# Engineering a nanobody against the lipid A deacylase PagL

The target is lipid A 3-O-deacylase (PagL) from Alteromonadaceae: MWLTRHKFLLVTLSLLIALYHAPVNAFNQMSVDVLKGEGEIAGARIGVAPWSPGDYHLPLLGKVVVTTEFSLTQLEASGAAPDLNGNAVFAITPVLRKPLGRLFSIPTEIEFGIGVGLLENRHFGQKDMGSKFQFEDRLGLRMQLTEGLAVSLRYMHYSNGGITESNPGLDFINVSLIYPL

The starting binder is a 125-residue nanobody: QVQLQESGGGLVQAGGSLRLSCTTSGFTDDFYGMSWFRQAPGEEREFVGEIYSRSGRTRYADSVKGRFTISRDNAKNTFYLQMNSLKTEDTAVYYCARSIFGFDSGGIEEYYDPWGQGTQVTVSS

Here is the predicted structure of the unmutated complex.
Amino acid sequence: MWLTRHKFLLVTLSLLIALYHAPVNAFNQMSVDVLKGEGEIAGARIGVAPWSPGDYHLPLLGKVVVTTEFSLTQLEASGAAPDLNGNAVFAITPVLRKPLGRLFSIPTEIEFGIGVGLLENRHFGQKDMGSKFQFEDRLGLRMQLTEGLAVSLRYMHYSNGGITESNPGLDFINVSLIYPL
Amino acid sequence: QVQLQESGGGLVQAGGSLRLSCTTSGFTDDFYGMSWFRQAPGEEREFVGEIYSRSGRTRYADSVKGRFTISRDNAKNTFYLQMNSLKTEDTAVYYCARSIFGFDSGGIEEYYDPWGQGTQVTVSS
């Protein structure tokens, strides 16, 4: 318990230090997230969007903005064996964003993303993920709290889409602090 | 209350130059995205360009790239649109606007609040 907690804190601190040293003008946005999954699974994540968003007019959905996010996530499964209690995920996710107006006087967007991720280990906690390759899906709300800070609450799902017989999936609630640049 | 006011519009001959100003007030920090739009009579508003306050990064519509430049003077809380090599098709009311979400909003009007009231630019042949 406490050893897993120290590893989580060290990874989180390392991610914050890396973000602190990143060149500000190289990215369109940066983010830091916490994740909580089923049972004893938790994680921390950093994300960057290096490119300007694309603007599109889609049938049925109207005007949308697409932001492509690169992310690195460290997951921990408390109570798992030491060789199964950690996993890292690198992901690239196109995120479709659409303004919803103001919710409680706060500018709000809906976010929907479908991307790809690569797990460090195919086995994690009590699960065989079936593949290091996973789809990363997200659905959530993004709220602009101040001129320089947004927060997002998301449901996130990893699965390999059935490319192998073992496909248990991982489900998370994700809270993200987002720094537009 | 955040407020924006454009100034510097006027009449200019084709090939000439003009600098527009957007004075800002009521911002709580230095982080925001600022854009220029224009609207010719009978047409919809058109994205011109934008600047991001933290990175200083700019982008421009293809129709003005290489002729227009956006800059900021933090000491005066003012954004500028320098317009060079003006053409008659640049005739429009020019607006400045702030991104609601504090970043590159892709030029989609719903992503901007507030808007200035506009300043007229007329380019004569």

Numbering runs sequentially along each chain rather than by an antibody scheme, and residues belong to the binder unless labelled as the target's. No experiment stands behind the structures or binding outcomes here; all are predictions.

## The site

The nanobody initially covers several target strands and their adjoining loops, mostly with CDR3. F101 lies against target P107, T108, E109 and Q144, I108 against target D55 and K63 to V65, and Y111 against target V65, P99 and E109. CDR1 and CDR2 add contacts near the target's C terminus.

Each candidate carries one or more replacements in the current lead, the best design so far.

## CDR2 and CDR3 together

When R54E/F101T/G102I/D104Q is introduced into the starting design, predicted binding is greatly weakened. The candidate has no reliable pose, so only the old contacts offer clues. F101T removes a well-packed ring, G102I adds bulk near target Q144, R54E reverses a charge beside target L181, and D104Q alters a hydrogen-bond partner of target S52. Any of these could contribute.

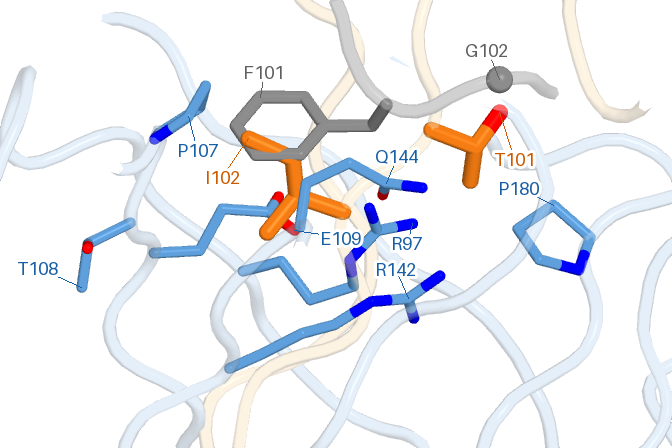
F101T/G102I is laid onto the earlier pose near target P107, E109 and Q144, with old side chains gray, new ones orange and target residues blue. The close-ups each come from a single predicted structure, whose polar contacts are dashed; the text follows the consensus of the predictions, so the two can differ.

Relative to the current lead, still the starting design, R57F/R59K/R98K/G102A greatly weakens the modelled association. Again the binder cannot be placed with confidence. Phenylalanine cannot reproduce the hydrogen bonds from R57 to target N28 and S52, and lysine may not preserve the salt bridge from R98 to target E147. R59 and G102 only graze the target, but cannot be ruled out.

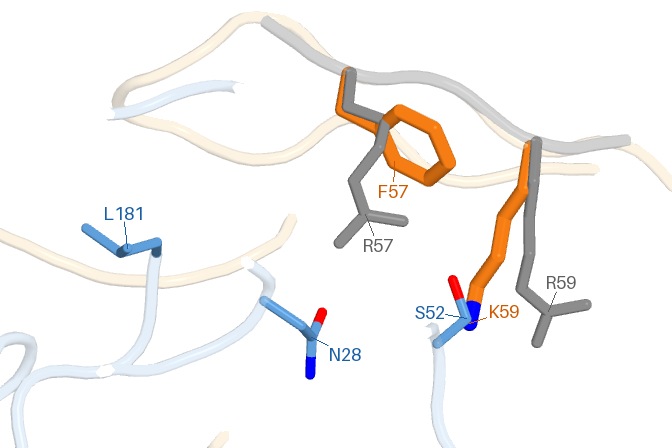
R57F/R59K is laid onto the earlier pose beside target N28, S52 and L181.

I100T/D104N/S105T/G107Y, all within CDR3, gives a binder predicted to be much tighter. Where D104 bonds to target S52, the neutral amide of N104, both a donor and an acceptor, hydrogen-bonds to the backbone and side chain of target N28. Y107 gains a backbone hydrogen bond to target D55. T100 gives up close packing on target P107, and T105 makes only light contact.

The pose also shifts. R57 and R98 lose their bonds to target N28 and E147, respectively, while in CDR1, D30 pairs with target R102 and Y32 reaches target Q144 and L145. No single replacement can take the credit, and all four pass into the new lead.

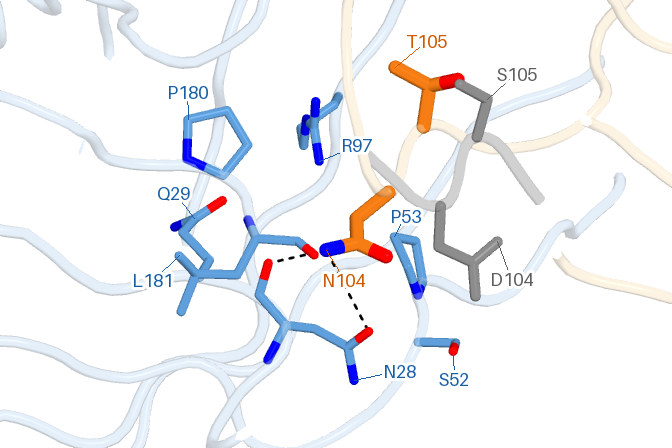
D104N/S105T is shown with target N28, S52, P53 and R97.

For S53G/R98I/G106T/Y107H, the predicted consequence for complex formation is a large loss. R98I removes a positive charge close to target R102, and T106 gains a hydrogen bond to target D55, both apparently useful. However, H107 loses the backbone bond to that aspartate, and N104 loses its bond to the backbone of target N28, suggesting a disturbed CDR3. Position 53 remains marginal.

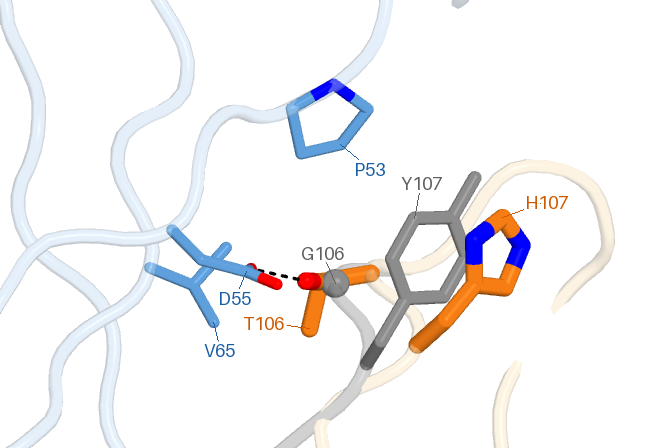
G106T/Y107H is shown with target P53, D55 and V65.

## The first half of CDR3 and the CDR2 edge

When S99N is introduced near the base of CDR3, predicted binding is weakened. Neither side chain holds a steady contact with the target. Elsewhere, Y32 moves its hydrogen bond from the backbone of target L145 to that of target Q144, and F103 leaves target L181, while T100 and F101 gain contacts. These mixed changes do not clearly explain the result.

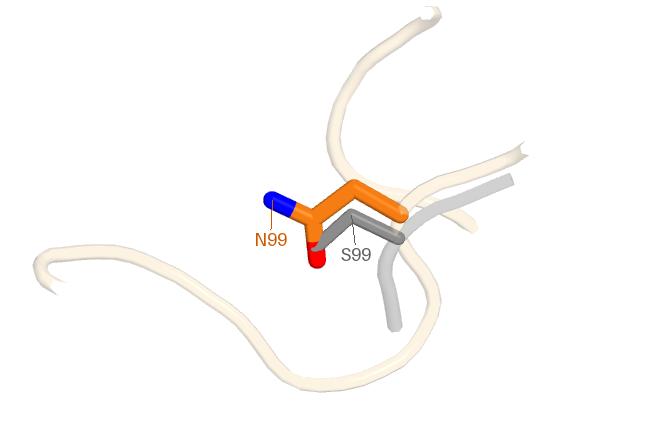
S99N is shown with no target residue near enough to draw.

Relative to the current lead, R54K leaves the modelled association essentially unchanged. Both residues at this CDR2 position rest against target E147 and hydrogen-bond to it through their backbone, which probably explains why either long, positive side chain serves. The lead keeps R54.

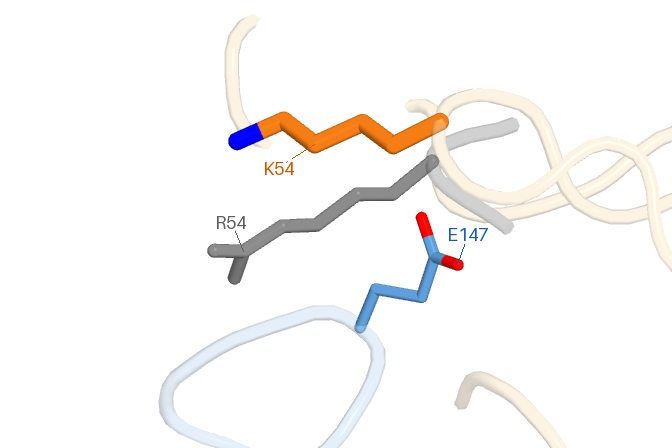
R54K is shown beside target E147.

S53F/R57Q/F101N/T105D gives a binder predicted to be looser. D105 forms a salt bridge with target R97, but N101 loses the ring's packing across target P99, P107, T108 and E109. The two CDR2 positions make little contact before or after. The pose shifts, costing D30 and Y32 their bonds, and the new polar contacts apparently do not compensate.

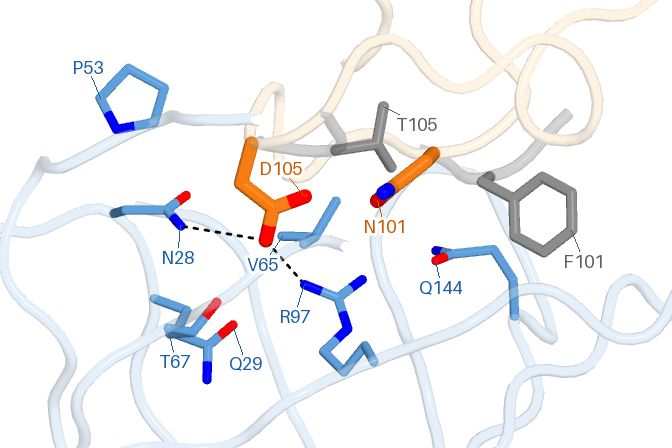
F101N/T105D is shown with target residues including P53, R97 and Q144.

For Y52D in CDR2, the computed effect on complex formation is a large loss. Y52 only brushes target E147, and D52 has no steady contact. S53 gains a hydrogen bond to that glutamate, but S55 loses one. The ring may support the loop's shape, or the new negative charge may be unwelcome near an acidic target residue.

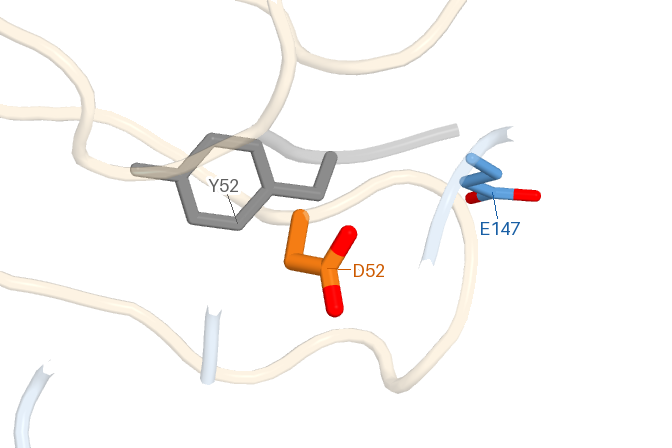
Y52D is shown beside target E147.

## CDR1 and the second half of CDR3

When D30T/Y32F/N104P/Y111E is introduced, predicted binding is greatly weakened, and no dependable pose emerges. The replacements remove the charge paired with target R102, the hydroxyl bonded to target L145 and the amide bonded to target N28. Y111E also puts an acid where tyrosine meets target E109. Their separate costs are unknown.

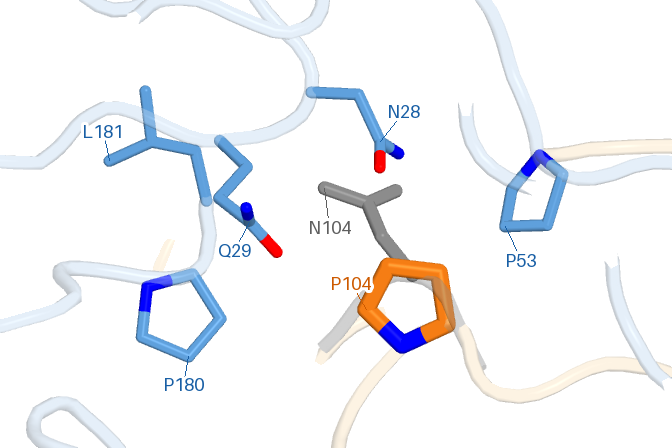
N104P is shown with target residues including N28, Q29 and P53.

Relative to the current lead, G106S greatly weakens the modelled association. Glycine makes only glancing contact, whereas serine hydrogen-bonds to target D55 and rests on target V65. Yet CDR1 loses its bonds to target R102 and L145. Both serine and threonine here appear in poorer candidates despite gaining a bond, so the loop may need the conformational freedom of glycine.

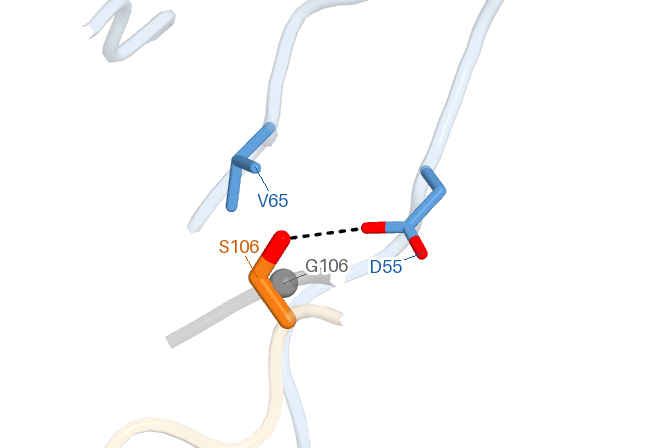
G106S is shown with target D55 and V65.

I108W gives a binder predicted to be much looser. Isoleucine fits against target K63, V64 and V65. Tryptophan instead lies on target D55, Y56 and K63 and bonds to the backbone of target V64, while Y32 loses contacts elsewhere. The indole is probably too large for the patch that the branched side chain fills.

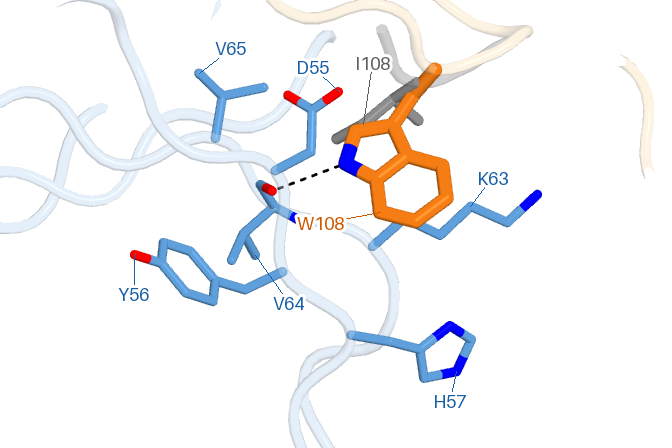
I108W is shown with target D55 to H57 and K63 to V65.

For M34I in CDR1, the predicted consequence for complex formation is a gain. Neither residue steadily touches the target, so the effect is presumably indirect: this position usually faces a nanobody's core, where a branched side chain could reposition CDR1. D29 takes over from D30 in the salt bridge to target R102, and F31 replaces Y32 against target Q144 and L145. M34I joins the current lead.

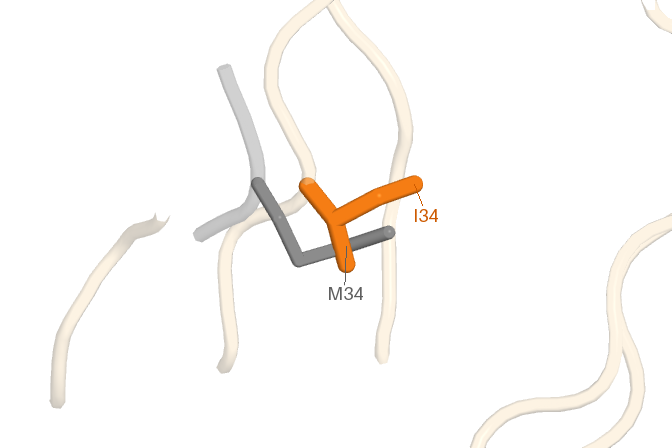
M34I is shown with no target residue near enough to draw.

## CDR3 against the target strands

When G102L is introduced into this lead, predicted binding is greatly weakened. Glycine only skims target Q144 and E147, while leucine makes a backbone bond to the first and presses against the second. Meanwhile D29, S53 and R57 lose their bonds to target R102, E147 and L181, respectively. The added bulk may displace the other loops.

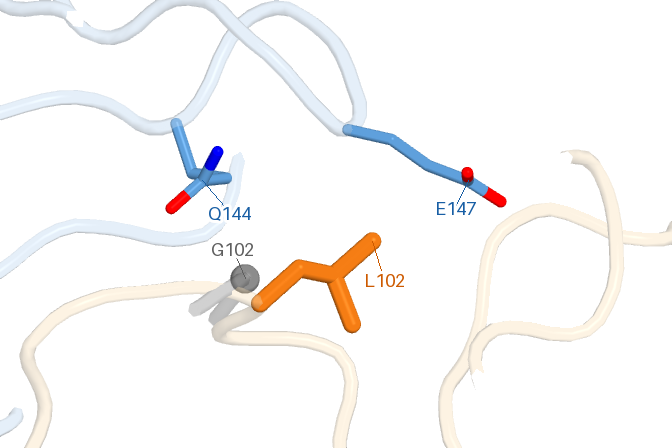
G102L is shown with target Q144 and E147.

Relative to the current lead, Y111K weakens the modelled association. Lysine turns the hydrogen bond to target E109 into a salt bridge and stays against target P99, but loses target V65 and brings its charge close to target R97. S53 and R54 also lose their backbone bonds to target E147. A neutral ring with a hydroxyl seems better suited to this mixed surface.

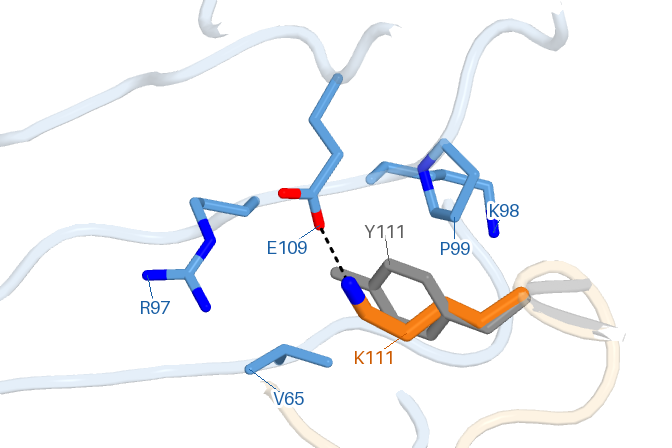
Y111K is shown with target V65, R97, P99 and E109.

T100Y gives a binder predicted to be much looser. Tyrosine retains a hydrogen bond to target R102 and adds packing on target R102 and P107. However, D29 loses its salt bridge to that arginine, F31 leaves target Q144, and S53 loses its bond to target E147. The larger side chain may interfere with the seating of CDR1.

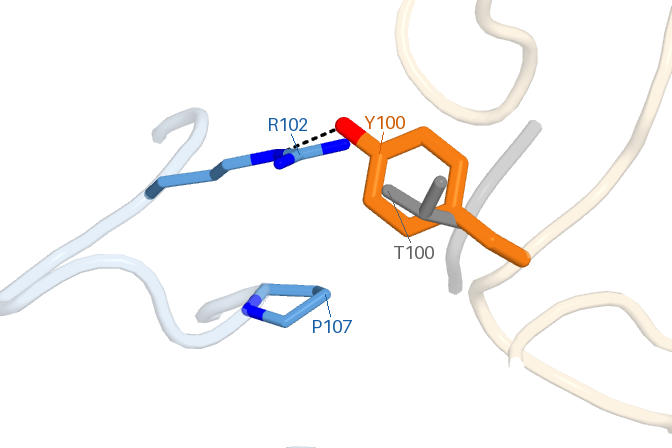
T100Y is shown with target R102 and P107.

## The whole interface

The best design overall carries M34I/I100T/D104N/S105T/G107Y: QVQLQESGGGLVQAGGSLRLSCTTSGFTDDFYGISWFRQAPGEEREFVGEIYSRSGRTRYADSVKGRFTISRDNAKNTFYLQMNSLKTEDTAVYYCARSTFGFNTGYIEEYYDPWGQGTQVTVSS

It is predicted to bind much better than the starting design, although confidence in its modelled interface is only moderate.

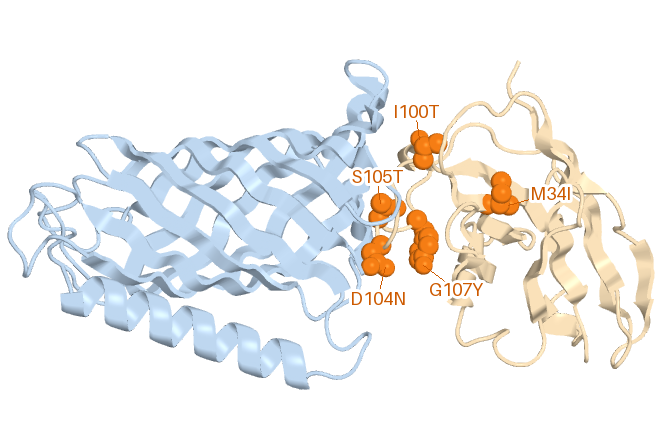
The final complex has the target in pale blue, the binder in pale orange and side chains that differ from the start as orange spheres.

The predictions favor a CDR3 that covers the target strands with well-fitting nonpolar groups: an aromatic F101 on target P99 and P107 to E109, a branched I108 on target K63 to V65, and Y111 offering both a ring and a hydroxyl to target E109. F103, never varied, covers target E147, G148 and P180.

Around these, they favor polar contacts: an amide at 104 for target N28 and a backbone bond from 107 to target D55, both gained within a group of replacements, and an acidic CDR1 residue plus a small T100 for target R102. The CDR2 backbone holds target E147, with tyrosine preferred to aspartate at 52 and either arginine or lysine accepted at 54. Isoleucine at 34 appears to help seat F31.

They disfavor side chains in place of G102 or G106, large rings at 100 or 108, and charge at 111. A new local contact is often predicted to be a poor trade when other loops lose theirs.